# Antibody Fv design against pseudouridine synthase

Target, pseudouridine synthase: MPHLRFRAVDPQTVQTLSKPLIDELKPLMDCPREDFTFEYIYSTFFHEGEVSSAYPFVEVLWFDRGQEVQDAVAKVVTSQVRGVIGEDVDVAVIFTALDAKGYYDNGEHY

Starting heavy chain (HC) and light chain (LC), each numbered sequentially: VH: EVQLVESGGGLVQPGGSLRLSCAASGYTNTHIYSHWVRQAPGKGLEWVARVYLEDGESSYNQKFKGRFTLSVDNSKNTAYLQMNSLRAEDTAVYYCARLALKWWGQGTLVTVSS VL: DIQMTQSPSSLSASVGDRVTITCRSSQSLKGPYGGNSLHWYQQKPGKAPKLLIYTASRLRSGVPSRFSGSGSGTDFTLTISSLQPEDFATYFCSQSKEDPWTFGQGTKVEIK

Predicted starting complex, target first:
């Protein structure tokens, strides 16, 4: 576990990022490569009553590793997304810290 | 404030065994590695091994030829280093460290001498 | 194993001096996407090592800005822009690209 969810990013972009993000995030998170999941989430965005494009919105579900690691991860994700889709793109990254007792894997919590 | 406290060091004869403990407080995430790094007196740093706290998956510096084994007791937030067939060259301060060697304990001295 | 060689093994310098320590690896530490698995530690006598810089150039929170890291591939540098009395210590580089993780032999910085 970490699990990254991508909204307002096409699935080819998520596919492209799924190797280089592990390469940069693994040293920061100190966990096996097998723990990383990258999910594309289809979303429709609206602004002022119209369908609009949004900006990339990346949610990181993880077990907390402190603010310094969180800041470094956010910078890596932002930089790599921009590297694929454009340096002028706004990128939002948010973190959801998981409670081990609330996370069940094959019927057992951590 | 994450704290790592090693214990279990001491004097042992060549061929003997010791089990070192690394008790952690202030952090309960098991989805990181716990590492052991040692330092012989007056010498540099040497990575020994790591264990993934969640499932016990371990990687070892092959220099130790299977003499060292890691284990985890997450109910005590503690990782263990079992050292067997100790040699004089294993004399060192043993540090535990976590999160890619970001957090370090104070170290515990292991002396292997006849 | 990846060998890590530091230079110099020791140095003496005065407060206010710019200090440069180099680290060379026997293999490239650069990942497929440009990141370098190279880290710098400070160790004072009787104390555990303290991480200063990770991934070649990222300064750890709480480390003074006079410390900086640079380099890529096989050649890396730790710089202390204006040496302070509390910087008297031994410095180590390390690699985390492949097992076993390995350290340089250390550079002892002494204040004149």
């Amino acid at each position: 576990m970490p699990h990254l969810r991508f909204r307002a990013v096409d699935p080819q972009t998520v596919q492209t990022l799924s190797k280089p993000l592990i390469d940069e995030l693994k040293p920061l998170m100190d966990c096996p490569r097998e723990d990383f999941t990258f999910e594309y989430i289809y979303s429709t965005f609206f602004h002022e009553g119209e369908v609009s494009s949004a900006y990339p919105f990346v949610e990181v579900l993880w077990f907390d590793r402190g603010q310094e690691v969180q800041d470094a991860v956010a910078k890596v994700v932002t930089s790599q997304v921009r590297g694929v889709i454009g340096e002028d793109v706004d990128v939002a990254v948010i973190f959801t810290a998981l409670d081990a007792k609330g996370y069940y894997d094959n019927g057992e919590h951590y | 404030e994450v704290q790592l406290v090693e214990s279990g060091g001491g004097l042992v004869q060549p061929g003997g065994s010791l089990r070192l403990s690394c008790a952690a407080s202030g952090y309960t995430n098991t989805h990181i590695y716990s590492h052991w790094v040692r330092q012989a007196p007056g010498k540099g740093l040497e990575w020994v091994a790591r264990v993934y706290l969640e499932d016990g998956e371990s990687s070892y510096n092959q220099k130790f030829k299977g003499r060292f084994t890691l284990s985890v007791d997450n109910s005590k937030n503690t990782a263990y280093l079992q050292m067997n067939s100790l040699r004089a060259e294993d004399t060192a301060v043993y540090y535990c460290a976590r999160l890619a060697l970001k957090w370090w304990g104070q170290g515990t001295l292991v002396t292997v001498s006849s | 194993d990846i060998q890590m060689t530091q230079s110099p093994s020791s140095l003496s310098a005065s407060v206010g001096d710019r200090v440069t320590i180099t680290c060379r690896s026997s293999q490239s530490l650069k990942g497929p996407y440009g990141g370098n698995s190279l880290h710098w530690y400070q160790q004072k006598p009787g104390k555990a090592p303290k991480l200063l810089i990770y991934t070649a150039s990222r300064l750890r929170s709480g480390v003074p800005s006079r410390f900086s890291g640079s380099g890529s591939g096989t050649d890396f540098t730790l710089t202390i822009s204006s040496l302070q009395p509390e910087d008297f210590a031994t410095y180590f580089c390390s690699q985390s690209k492949e097992d076993p993780w390995t350290f340089g032999q250390g550079t002892k910085v002494e204040i004149k």

All structures and outcomes here are predicted rather than measured, and real binding may differ.

Trial 1. LC Y33S + G34S + R58I. LC Tyr33 rests on target Pro20 and Asp23, LC Gly34 has no stable contact, and LC Arg58 grazes target Glu24, Ala72, Lys75 and Val76. The variant outperforms the start in silico and becomes the incumbent. LC Ser33 meets target Glu24 and hydrogen-bonds to Gln80, while the other two new residues find no lasting partner. A small polar side chain may suit this spot, though no replacement is isolated.

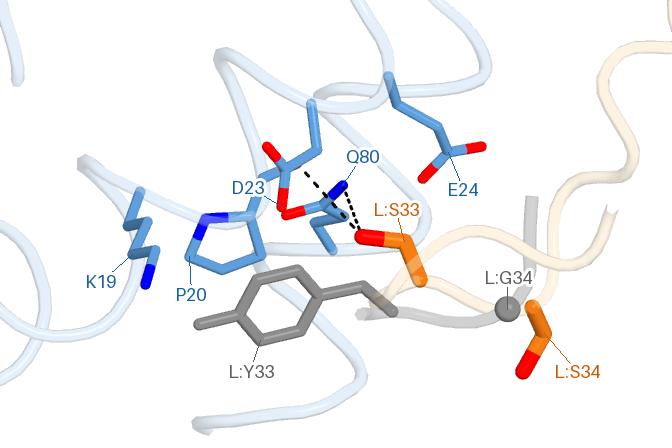
LC Y33S + G34S, with old side chains gray, new ones orange, and target residues including Pro20, Asp23, Glu24 and Gln80 blue. Dashes in these pictures mark polar contacts in a single prediction; some don't hold up in repeat predictions, and the text doesn't count them.

Trial 2. HC L99F + LC P32I + LC Y54F. HC Leu99 lies against target Arg65 and hydrogen-bonds through its backbone to Asp30. LC Pro32 touches target Asp23, and LC Tyr54 touches target Leu28. Computed binding goes down. The new LC residues reach target Pro20, Glu24 and Glu68, but HC Phe99 loses the Asp30 bond, and HC Tyr27 and Asn29 lose bonds to the target backbone. The added bulk may shift the heavy chain.

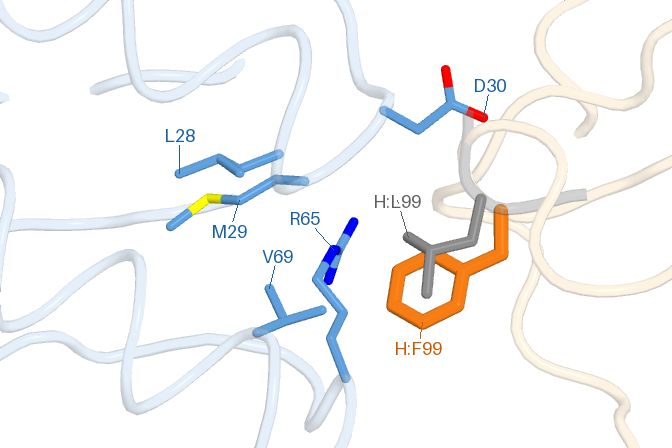
HC L99F beside target Leu28, Asp30, Arg65 and Val69.

Trial 3. HC A100N. In CDR-H3, HC Ala100 sits against target Asp30 and makes a backbone hydrogen bond to it. The variant comes out far behind in the prediction. No reliable pose emerges, so crowding by the larger asparagine is only a possibility.

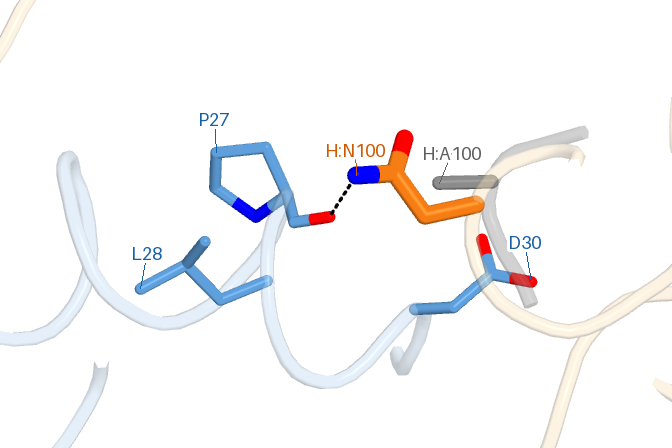
HC A100N beside target Pro27, Leu28 and Asp30.

Trial 4. HC A100S adds a hydroxyl to the same alanine against target Asp30. This is predicted to diminish binding sharply, and the complex is again uncertain. Taken with asparagine, the result suggests a site with little tolerance for extra size or polarity.

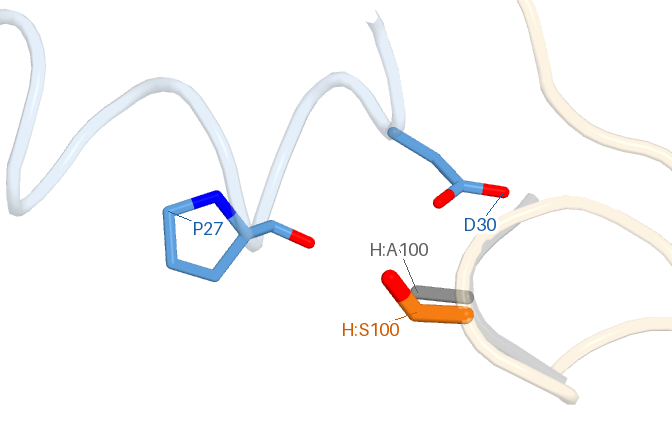
HC A100S laid onto the earlier design's pose, with target Pro27 and Asp30.

Trial 5. LC Y54L replaces a framework tyrosine that touches target Leu28. Computed binding goes up, making this the incumbent. LC Leu54 keeps that contact and adds target Glu68 and Val69. HC Lys102 and LC Ser33 gain hydrogen bonds to target Arg65 and Glu24 respectively, while HC Asn29 loses its bonds to the target backbone. A compact aliphatic side chain probably fits between these helices better than a ring.

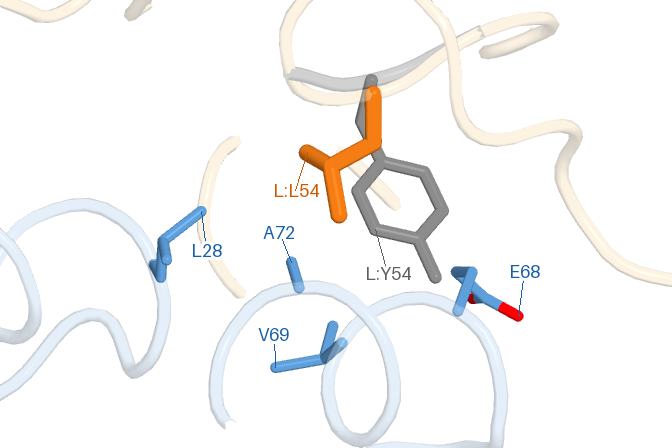
LC Y54L near target Leu28, Glu68 and Val69, with the old binder laid onto the new pose.

Trial 6. LC S33F + L54Y + I58N. LC Ser33 now hydrogen-bonds to target Glu24 and Ser79 and touches Val76. LC Leu54 meets target Leu28, Glu68 and Val69, and LC Ile58 lies along target Glu68, Asp71, Ala72 and Lys75. The variant underperforms heavily in silico. LC Phe33 touches target Pro20 and Gln80 without serine's bonds, LC Tyr54 keeps only Glu68, and LC Asn58 disengages. Any of these losses could contribute.

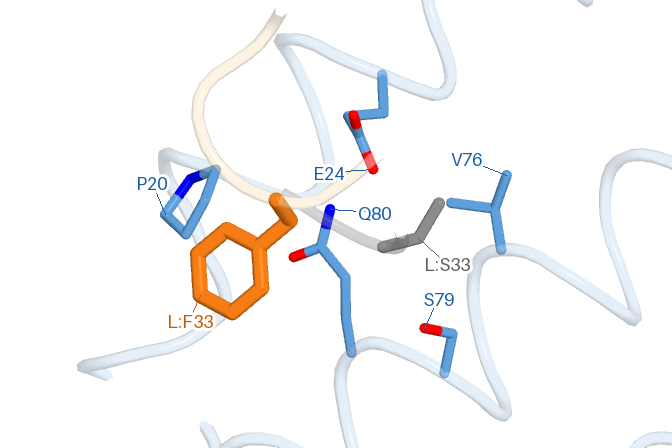
LC S33F among target Pro20, Glu24, Ser79 and Gln80.

Trial 7. HC L99N + LC G35L. HC Leu99 contacts target Asp30 and Arg65, while LC Gly35 only brushes target Glu24. The pair comes out ahead in the prediction and is carried forward. LC Leu35 settles on target Ala72 and Lys75, and HC Asn99 keeps Arg65 but drops the Asp30 bond. Elsewhere, HC Tyr27 bonds to target Arg65 in place of Asp64, and LC Trp101 reaches target Pro27. New nonpolar packing on the helix is a plausible cause, but the replacements cannot be separated.

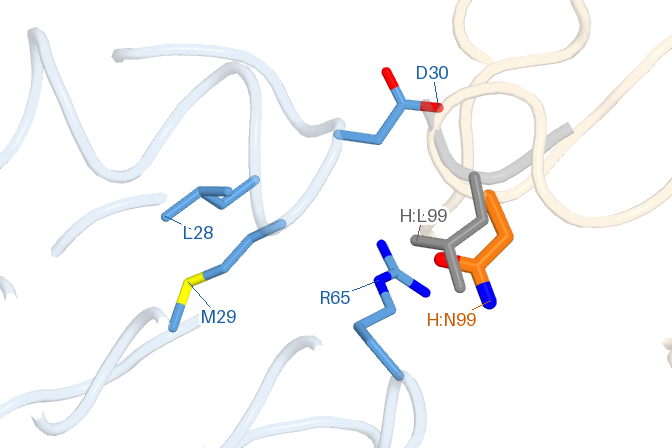
HC L99N beside target Leu28, Met29, Asp30 and Arg65.

Trial 8. HC N29L + LC P32T. HC Asn29 touches target Phe63 and Ala100, and LC Pro32 touches target Glu24. Predicted binding is essentially unchanged, so the incumbent stays. HC Leu29 retains Phe63, while LC Thr32 makes a backbone bond to Glu24 and meets target Gln80. HC Tyr27 loses its bond to target Arg65, so gains and losses may cancel.

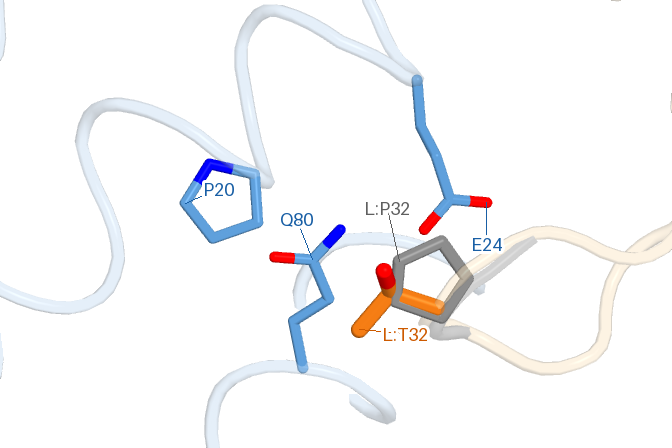
LC P32T near target Pro20, Glu24 and Gln80.

Trial 9. LC S33M + L35A + S96Q. LC Ser33 bonds to target Glu24 and Ser79, LC Leu35 covers target Ala72 and Lys75, and LC Ser96 skims target Pro27. Computed binding goes down steeply. With no dependable pose, contacts cannot explain the drop, though removing the LC Ser33 hydroxyl and trimming the leucine are both suspects.

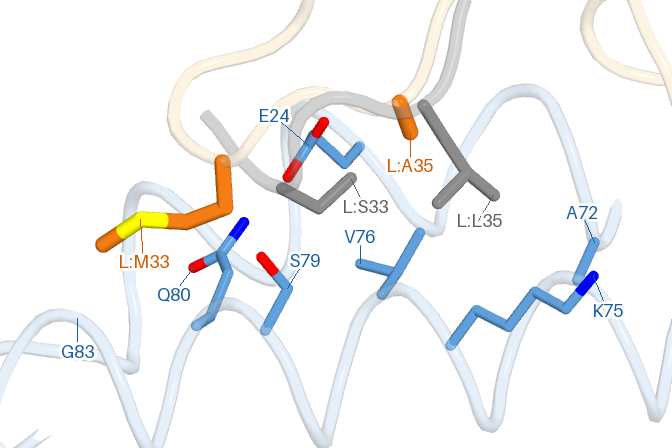
LC S33M + L35A with target Glu24, Ala72, Lys75 and Ser79.

Trial 10. HC Y52F + LC S33Y. HC Tyr52 lies on target Cys31 and Pro32 and hydrogen-bonds to Asp35, while LC Ser33 bonds to target Glu24 and Ser79. In the prediction, this pair comes out far behind. HC Phe52 preserves the packing but lacks the hydroxyl for Asp35, and LC Tyr33 touches Glu24 without bonding to it. Losing hydrogen bonds to both carboxylates is a likely cost.

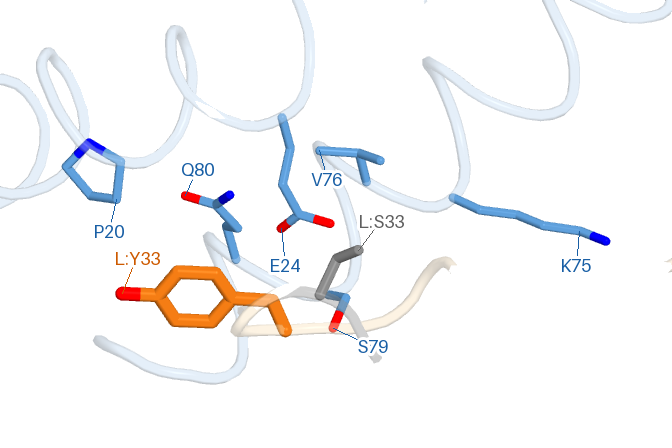
LC S33Y among target Glu24, Val76, Ser79 and Gln80.

Trial 11. HC Y33K + LC S33G + LC L54F. HC Tyr33 covers target Asp30, Cys31 and Pro32, the LC Ser33 side chain engages target Glu24 and Val76, and LC Leu54 meets target Leu28, Glu68 and Val69. Together the replacements are predicted to diminish binding greatly. HC Lys33 lands near target Lys26, LC Gly33 keeps only backbone bonds, and LC Phe54 adds target Ala72. Charge repulsion and the missing serine hydroxyl may outweigh any extra packing.

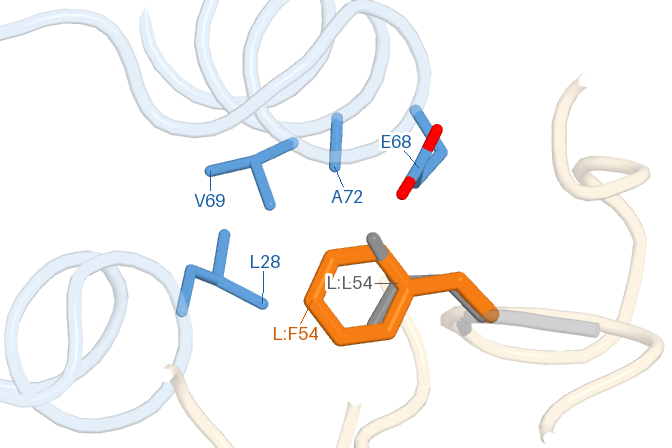
LC L54F against target Leu28, Glu68, Val69 and Ala72.

Trial 12. HC N99L + LC G31E + LC I58R. HC Asn99 touches target Arg65, LC Gly31 grazes target Glu24, and LC Ile58 follows the target helix from Glu68 to Lys75. The variant underperforms by a wide margin in silico. HC Leu99 still meets Arg65, but LC Glu31 sits beside target Glu24 and LC Arg58 beside target Lys75. Both pairings bring like charges together, which probably hurts.

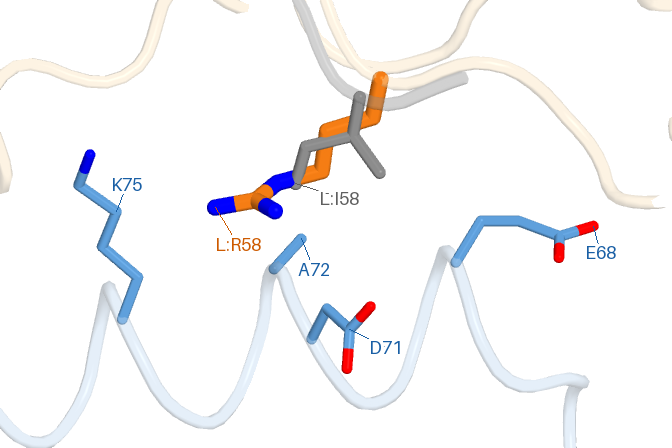
LC I58R along target Glu68, Asp71, Ala72 and Lys75.

Trial 13. HC Y52R + LC S33M + LC R60K. HC Tyr52 bonds to target Asp35, LC Ser33 bonds to target Glu24 and Ser79, and LC Arg60 leans on target Glu68. Computed binding goes far down. The pose is too uncertain to interpret, although the same two hydroxyl-bearing residues are replaced as in trial 10.

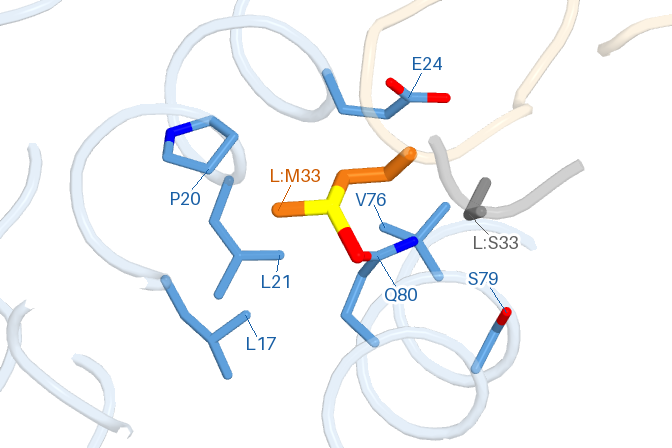
LC S33M near target Pro20, Glu24, Val76 and Ser79.

Trial 14. HC E54R reverses the charge of a CDR-H2 glutamate lying close to target Asp105. The prediction comes out about level, and the incumbent is retained. HC Arg54 forms salt bridges with target Asp35 and Asp105 and hydrogen-bonds to Tyr110. These attractive contacts do not explain the flat result.

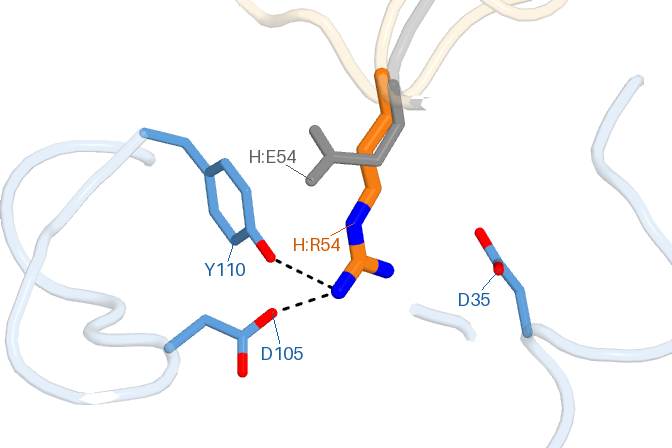
HC E54R with target Asp35, Asp105 and Tyr110.

Trial 15. HC E57M + LC G31S. HC Glu57 and LC Gly31 make only glancing contact with target Pro32 and Glu24 respectively. The variant strongly underperforms in silico. LC Ser31 hydrogen-bonds to Glu24 and HC Met57 has no stable partner, while LC Leu54 and Trp101 lose target Leu28 and Pro27. CDR-L1 may need glycine's flexibility, though the HC replacement could equally be responsible.

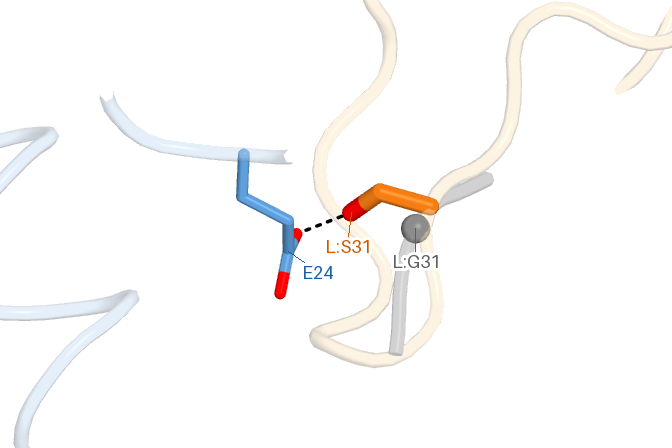
LC G31S beside target Glu24.

The best design is the incumbent from trial 7, carrying HC L99N and LC Y33S + G34S + G35L + Y54L + R58I. It comes out far ahead of the start in the prediction, with a confidently modelled interface.

Final design: VH: EVQLVESGGGLVQPGGSLRLSCAASGYTNTHIYSHWVRQAPGKGLEWVARVYLEDGESSYNQKFKGRFTLSVDNSKNTAYLQMNSLRAEDTAVYYCARNALKWWGQGTLVTVSS VL: DIQMTQSPSSLSASVGDRVTITCRSSQSLKGPSSLNSLHWYQQKPGKAPKLLILTASILRSGVPSRFSGSGSGTDFTLTISSLQPEDFATYFCSQSKEDPWTFGQGTKVEIK

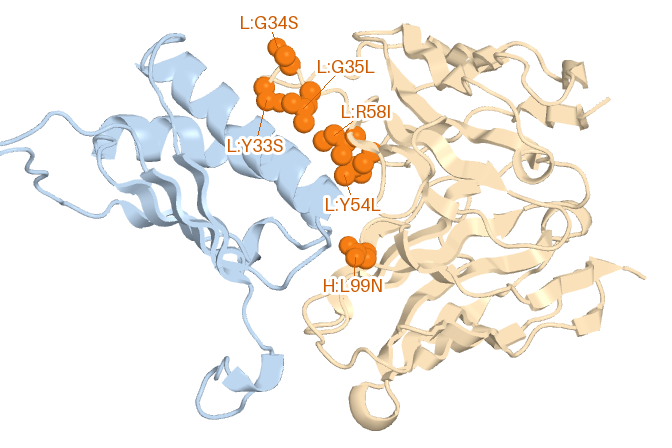
The final complex, with the target pale blue, the binder pale orange, and side chains that differ from the start as orange spheres.

On the heavy chain, the predictions favor a close fit around the target's Asp30 to Asp35 stretch. HC Ala100 has the clearest support, since even serine is very costly. HC Tyr33 supplies aromatic packing and HC Tyr52 a hydroxyl for target Asp35, though both are tested only in combinations. HC His31, His35 and Lys102 add polar contacts to target Asp35, Asp30 and Glu68 respectively, but remain untested.

On the light chain, the predictions favor aliphatic side chains against target Leu28 and the helix from Glu68 to Lys75. LC Leu54 is supported on its own, and LC Leu35 and Ile58 in combinations. Beside target Glu24 and Ser79, small, hydrogen-bonding LC Ser33 appears preferred: every variant replacing it falls far behind, although each carries other replacements.

The predictions argue against enlarging HC Ala100, placing rings at LC 33 or 54, or setting like charges beside target Glu24, Lys26 or Lys75. Added salt bridges, as at HC 54, need not raise computed binding.